Side-chain requirements of a nanobody against a DUF3173 domain-containing protein

The target is a DUF3173 domain-containing protein from Bacillota.

Target sequence: MSVTICKDDLIEMGYKKYQAISLIRQAKAIMVHQKGCPYYNNKRLGRVPREVVEEILGVSFELEMSGINE

Starting nanobody, numbered sequentially rather than by an antibody scheme: QLQLVESGGGLVQPGGSLRLSCAASGFTFSDYIMAWVRQPHGKGLEYIAQILSDGGITYYSDSVKGRFTISRDNAKNTLYLQMNSLKPEDTAMYYCAKSYFESGRIGWYKGQGTQVTVSS

Folding the sequences together gives this model.
Amino acid sequence: MSVTICKDDLIEMGYKKYQAISLIRQAKAIMVHQKGCPYYNNKRLGRVPREVVEEILGVSFELEMSGINE
Amino acid sequence: QLQLVESGGGLVQPGGSLRLSCAASGFTFSDYIMAWVRQPHGKGLEYIAQILSDGGITYYSDSVKGRFTISRDNAKNTLYLQMNSLKPEDTAMYYCAKSYFESGRIGWYKGQGTQVTVSS
Repeated sequence: MSVTICKDDLIEMGYKKYQAISLIRQAKAIMVHQKGCPYYNNKRLGRVPREVVEEILGVSFELEMSGINE
Repeated sequence: QLQLVESGGGLVQPGGSLRLSCAASGFTFSDYIMAWVRQPHGKGLEYIAQILSDGGITYYSDSVKGRFTISRDNAKNTLYLQMNSLKPEDTAMYYCAKSYFESGRIGWYKGQGTQVTVSS
């Protein structure tokens, strides 16, 4: 399992193109503004930390709701 | 000073509609995932909807899916929740929530809340 993820990986997982773009953009915003990593302030950078994307996808949000699908 | 001020709650009949608003200040609203959570009286918090910073992805709990719509206007620093087909079990305090990322996890900061009561 790669420690980074890109738009094409997300599309292969079944996300629509616009969803994949939105996830990558959100992960970059987290890295730049909340983790202080200006490296990610780059429109051409296509890979972001996989763990950040997985957190965005609501794995933790759903876990906090007692196992997502209940 | 970070503030989340919810409004638009009230008393409504079953089957009715309400639109909640959350005015955000003290942070760059357009950078953050936002959510709505609710707390029925004497019960725990329930996360019901969330929206990415650009609005590209929304998530809904099964309890509200198809009836509620989360949206945001980044130019006005405002988060919205359109609630349709309201049921008595939707009676709760509704909170706007701002995400933060710390130690590899997303946590939430909630506002003061607005009461929604669905009753005949």

All structures and effects on binding described here are predicted by computation, not measured in the laboratory.

The first step combines F101L and R105M in the binder, and predicted affinity decreases. In the starting design, Phe101 lies against the target's Ile30, Gln34, Lys35, Val52 and Glu55, while the binder's Arg105 forms a salt bridge with that same glutamate. The variant cannot be placed reliably on the target. Losing either the ring or the positive charge could be responsible, and the starting design remains the running best.

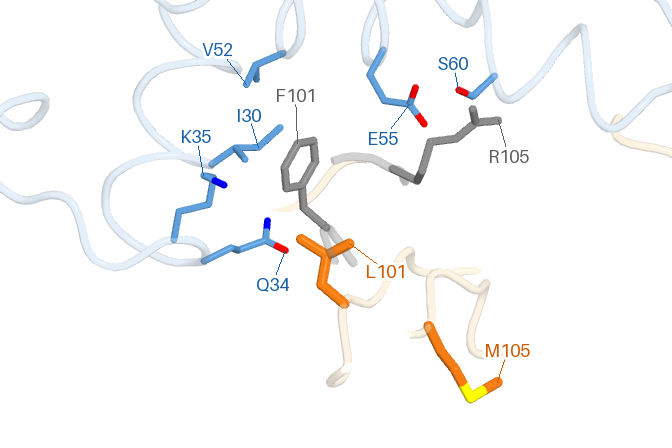
F101L and R105M overlaid on the earlier pose, with old side chains in gray, new ones in orange and target residues, including Gln34 and Glu55, in blue. Dashes in these pictures mark polar contacts in a single prediction; the text follows the consensus of the predictions, so the two can differ.

The substitution I57N is predicted to weaken binding. The binder's Ile57 only grazes the target's Gln19, yet with asparagine there is no dependable model of the complex. So slight a contact explains little, although a small polar amide may be poorly suited to these surroundings.

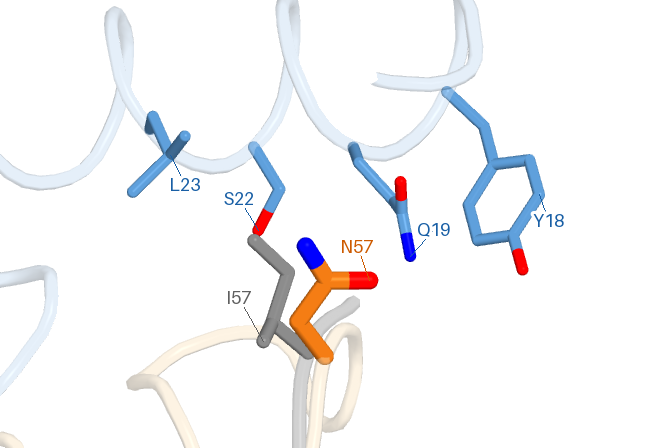
I57N on the earlier pose, near target Tyr18, Gln19, Ser22 and Leu23.

Next comes S53P, which is inferior by the score. The binder's Ser53 hydrogen-bonds to the target's Gln26 through both backbone and side chain. Proline has neither a hydroxyl nor a backbone NH, and it restricts the loop's shape, any of which might explain why the variant's position is uncertain.

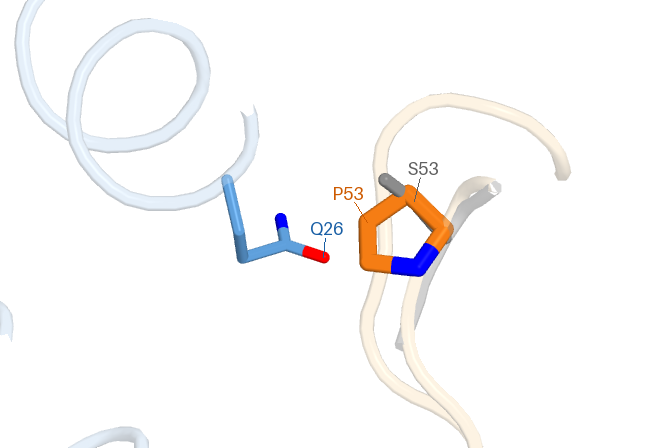
S53P on the earlier pose, beside target Gln26.

With I57F, predicted affinity increases. Where isoleucine scarcely reaches the target, phenylalanine rests against its Tyr15, Gln19, Leu23 and Leu57. The larger ring appears to cover a mostly hydrophobic patch, a reading that also fits the result with asparagine. This variant becomes the running best.

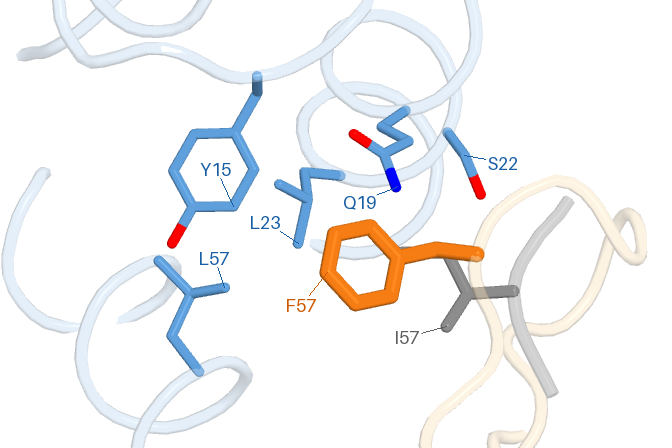
I57F among target Tyr15, Gln19, Ser22, Leu23 and Leu57.

On that background, F101Y is expected to enhance affinity. Tyrosine keeps the same target neighbours as phenylalanine, along with the backbone hydrogen bond to Gln34. The binder shifts, however, so that its Gln50 hydrogen-bonds to the target's Ser60 and its Tyr59 also meets that serine. The gain may come from this repositioning, since the added hydroxyl makes no evident bond of its own. F101Y is carried forward with I57F.

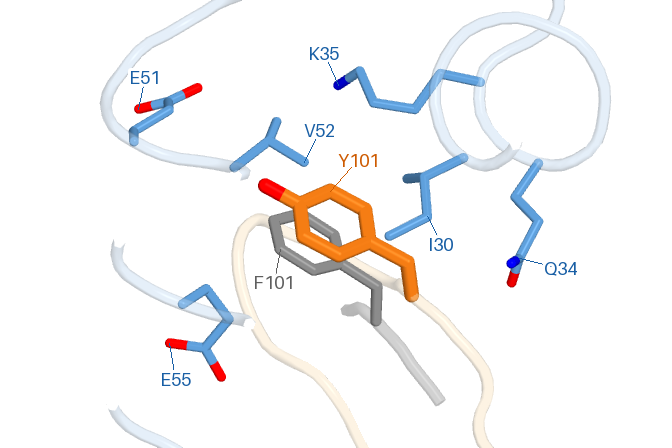
F101Y among target Ile30, Gln34, Lys35, Glu51, Val52 and Glu55.

The pair Y59K and R105W is predicted to be strongly deleterious. In the running best, Tyr59 touches the target's Ser60 and Phe61, and the binder's Arg105 pairs with target Glu55. The variant, which has no well-defined bound arrangement, trades an aromatic ring for a charge at one site and does the reverse at the other. Both steps that remove Arg105 fare poorly, but neither isolates it.

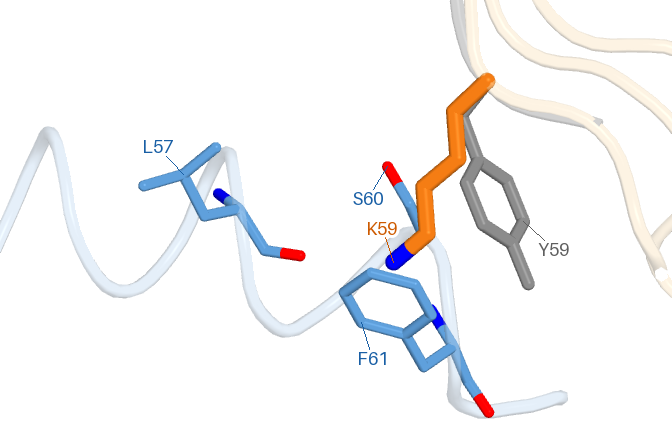
Y59K on the earlier pose, near target Leu57, Ser60 and Phe61.

After I106K, predicted affinity decreases sharply. The binder's Ile106 sits against the target's Glu55, Ile56 and Val59, with a backbone hydrogen bond to Glu55. Lysine could in principle pair with the glutamate, but no trustworthy complex emerges. The site probably calls for a hydrophobic side chain more than for another positive charge.

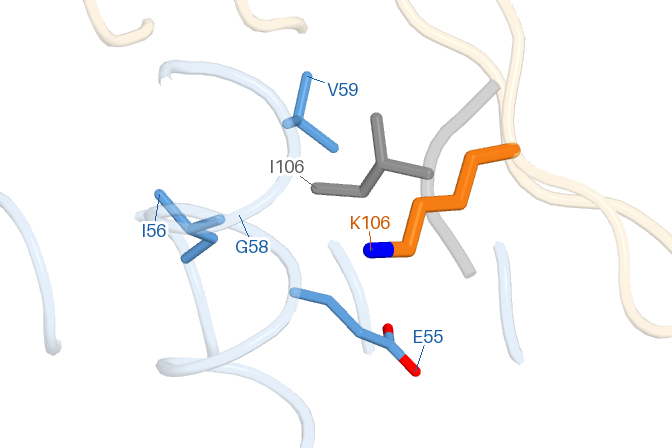
I106K beside target Glu55, Ile56, Gly58 and Val59.

Together, L52R and I106V are expected to reduce affinity greatly. The binder's Leu52 nestles among the target's Ser22, Leu23, Gln26 and Ile56, where a long, charged arginine may be hard to accommodate. Valine keeps binder position 106 hydrophobic but shortens its reach. The variant's contacts are unresolved, and the two effects cannot be separated.

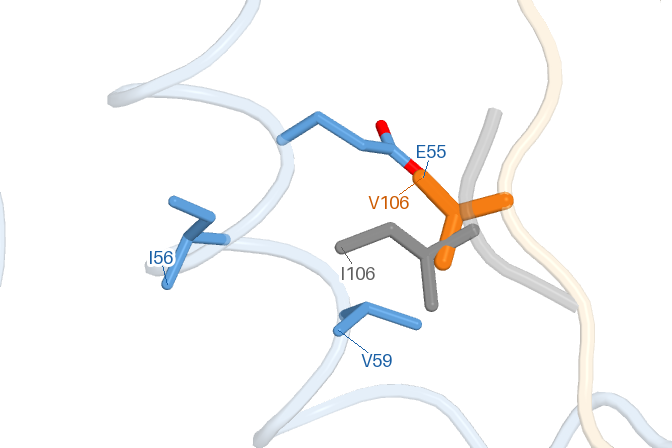
I106V on the earlier pose, beside target Glu55, Ile56 and Val59.

The step that joins I33F with Y100F is far inferior by the score. The binder's Ile33 fits against target Gln26 and Ile56, whereas its Tyr100 merely brushes target Gln34. Crowding by a rigid ring at position 33 is plausible, but without a reliable structure or a single substitution for comparison, a role for the lost tyrosine hydroxyl remains possible.

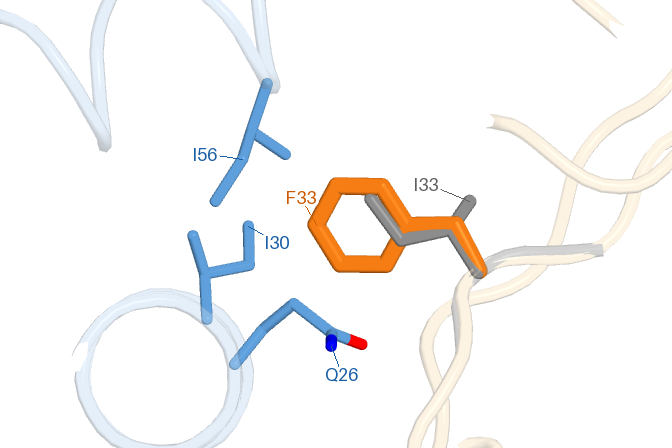
I33F on the earlier pose, near target Gln26, Ile30 and Ile56.

Q50M is predicted to weaken binding substantially. The amide of the binder's Gln50 hydrogen-bonds to the target's Ser60, and methionine, though similar in length, is a poor partner for such a bond. The variant does not settle convincingly on the target. The cause could be the lost bond or a need for a polar group within the nanobody itself.

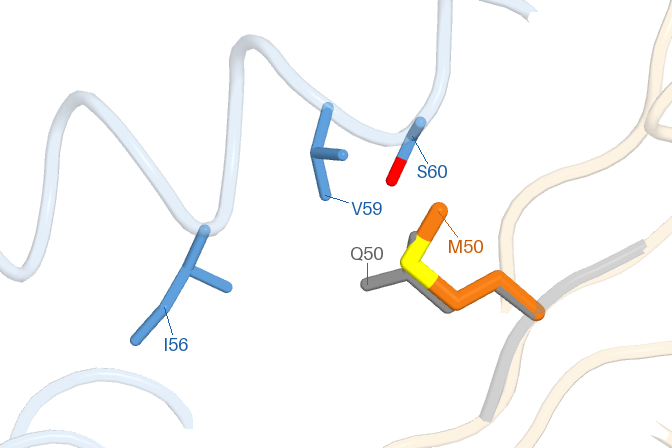
Q50M on the earlier pose, near target Ile56, Val59 and Ser60.

When Y101L is introduced, predicted affinity decreases markedly. The binder's Tyr101 spans the target's Ile30, Gln34 and Lys35 on one helical stretch and Val52 and Glu55 on another; with leucine, the mode of binding is unclear. Since both phenylalanine and tyrosine are accommodated, the site seems to need a broad aromatic face, and hydrophobicity alone appears insufficient.

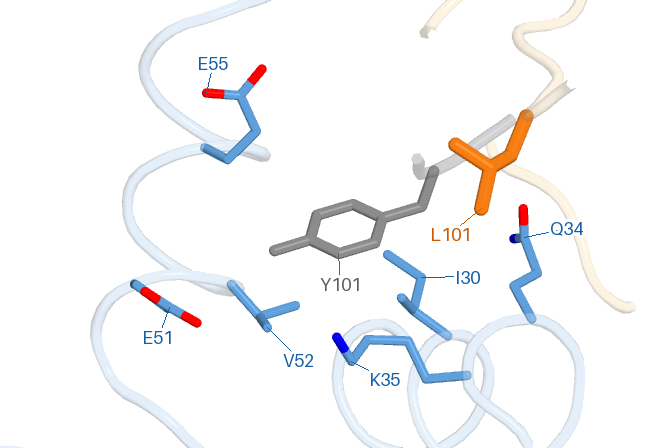
Y101L on the earlier pose, among target Ile30, Gln34, Lys35, Val52 and Glu55.

The adjacent substitutions Y32T and I33T are predicted to be highly deleterious. Beforehand, the binder's Tyr32 leans on target Gln34, and its Ile33 on target Gln26 and Ile56. Two smaller threonines presumably leave these surfaces less well covered, although the variant gives no firm structure and neither change can be blamed individually.

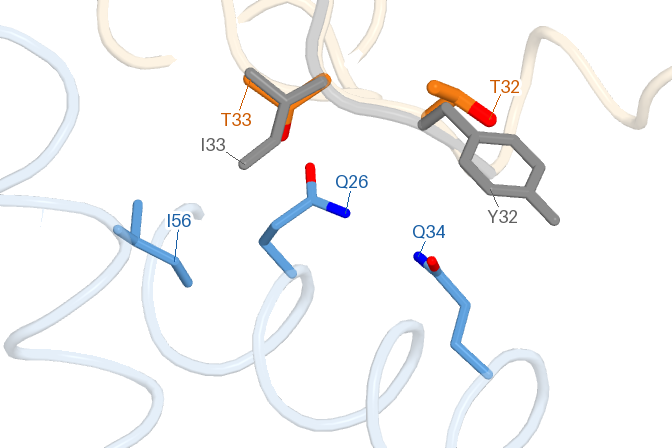
Y32T and I33T on the earlier pose, near target Gln26, Gln34 and Ile56.

D54Q is expected to reduce affinity by a wide margin. The binder's Asp54 makes a hydrogen bond to the target's Ser22 and a salt bridge with its Arg25. Glutamine can still form hydrogen bonds, but it is longer and uncharged, and the binder's placement becomes doubtful. Either the missing charge or the extra length could account for this.

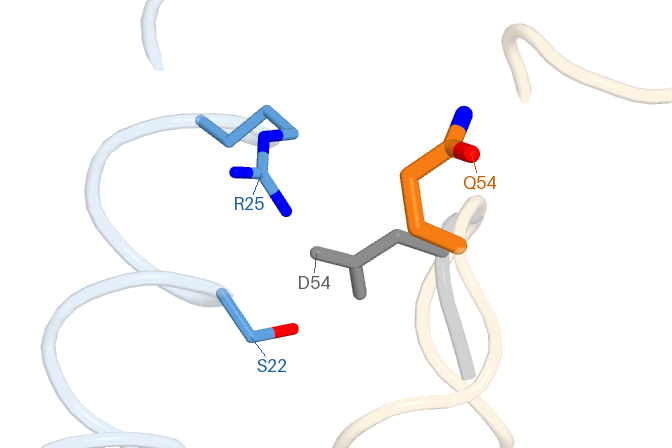
D54Q on the earlier pose, beside target Ser22 and Arg25.

The substitution F57L is predicted to be roughly neutral. In the running best, Phe57 contacts the target's Tyr15, Gln19 and Leu23, and its backbone hydrogen-bonds to target Ser22; leucine retains only Gln19 and Leu23. The binder also moves, so that its Tyr47 exchanges target Leu63 for Phe61, and target Ser60 loses both the hydrogen bond from binder Gln50 and the contact with binder Tyr59. A ring is thus apparently dispensable at position 57 in this background, and the Ser60 bond alone is unlikely to explain the Q50M result. The running best keeps Phe57.

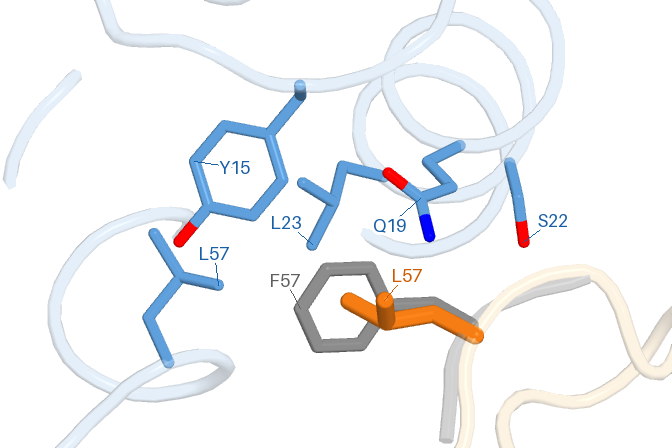
F57L among target Tyr15, Gln19, Ser22, Leu23 and Leu57.

With D54S, the design is much inferior by the score. Serine is short and polar, but it cannot reproduce the aspartate's salt bridge with target Arg25, and no credible complex is obtained. As neutral replacements both longer and shorter than aspartate do badly, the negative charge is probably what matters here.

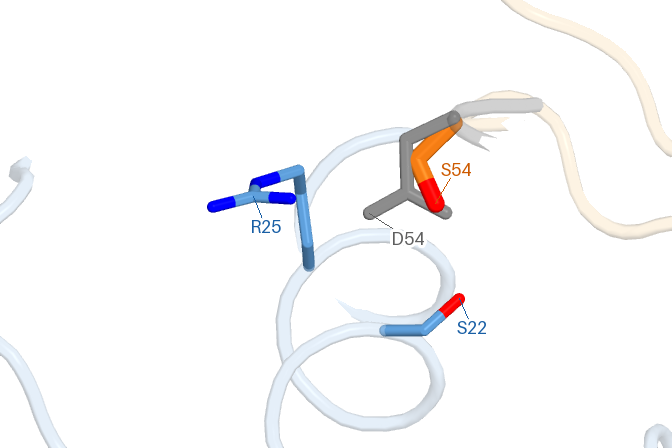
D54S on the earlier pose, next to target Ser22 and Arg25.

W108F is predicted to weaken binding severely. The binder's Trp108 rests on the target's Val59, whereas the phenylalanine variant cannot be positioned with any assurance. A single ring may be too small to stand in for the indole, either at the interface or in supporting the binder's own loop.

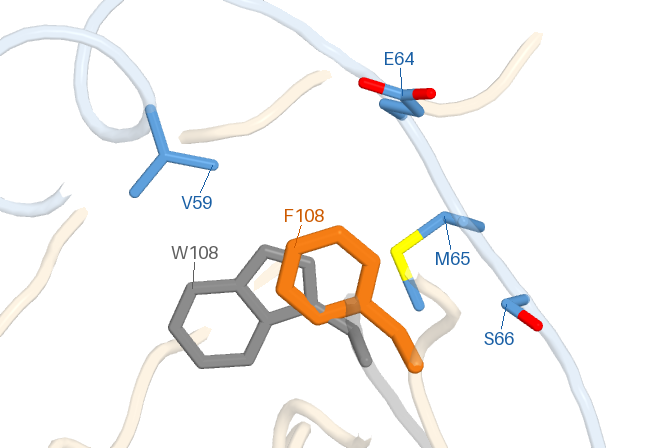
W108F on the earlier pose, near target Val59, Glu64, Met65 and Ser66.

At the same position, W108Y is expected to reduce affinity, though less drastically. Tyrosine loses the contact with target Val59 and finds no consistent partner in its place. Both smaller aromatics therefore point to the value of tryptophan's bulk, but the contacts do not explain why tyrosine is the better tolerated.

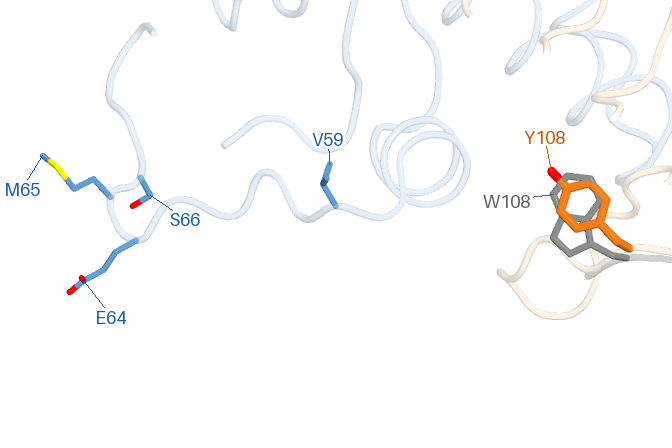
W108Y near target Val59, Glu64, Met65 and Ser66.

The combination of S53G and G107R is predicted to strengthen binding. The binder's Gly53 gives up serine's side-chain hydrogen bond to target Gln26 but keeps the backbone one. At binder position 107, where glycine has no lasting contact, arginine just reaches target Glu64. Glycine may let the loop relax where proline would constrain it, and arginine may add attraction to the acidic residue, but these modest changes do not establish which substitution is responsible. Both enter the running best.

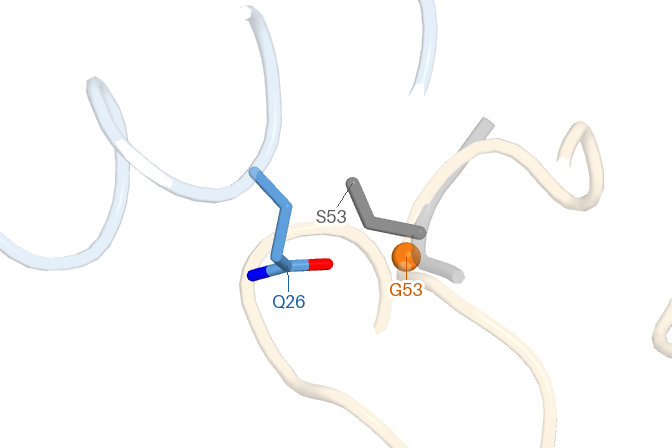
S53G beside target Gln26.

The best design overall carries S53G, I57F, F101Y and G107R. It is far superior to the starting nanobody by the score, and its interface is modelled with confidence.

Final sequence: QLQLVESGGGLVQPGGSLRLSCAASGFTFSDYIMAWVRQPHGKGLEYIAQILGDGGFTYYSDSVKGRFTISRDNAKNTLYLQMNSLKPEDTAMYYCAKSYYESGRIRWYKGQGTQVTVSS

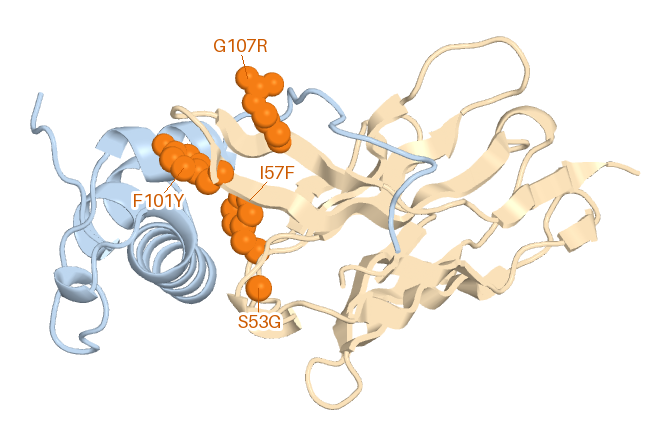
The whole final complex, with the target in pale blue, the binder in pale orange and the side chains that differ from the start as orange spheres.

Against this target, the predictions favor a binder that covers the helices with hydrophobic side chains. Binder position 101 needs an aromatic ring, preferably tyrosine, against the target's Ile30, Gln34, Lys35 and Glu55. Binder position 57 suits phenylalanine, with leucine about as good, over the patch around target Gln19 and Leu23. The binder's aliphatic Ile33, Leu52 and Ile106 cover the surface around target Gln26 and Ile56, although only position 106 is tested alone. Tryptophan is preferred at binder position 108, where it meets target Leu63 in the final model.

Among polar interactions, the predictions favor aspartate at binder position 54, opposite target Arg25, and less certainly arginine at 105, opposite target Glu55. Hydrogen bonds from the binder's backbone to the target's Ser22, Gln26, Gln34 and Glu55 accompany these salt bridges, and the binder's Gly53 and Arg107 are favored as a pair. The changes to avoid in the binder are a neutral residue at 54, proline at 53, asparagine at 57, lysine at 106, methionine at 50, leucine at 101 and a smaller ring at 108.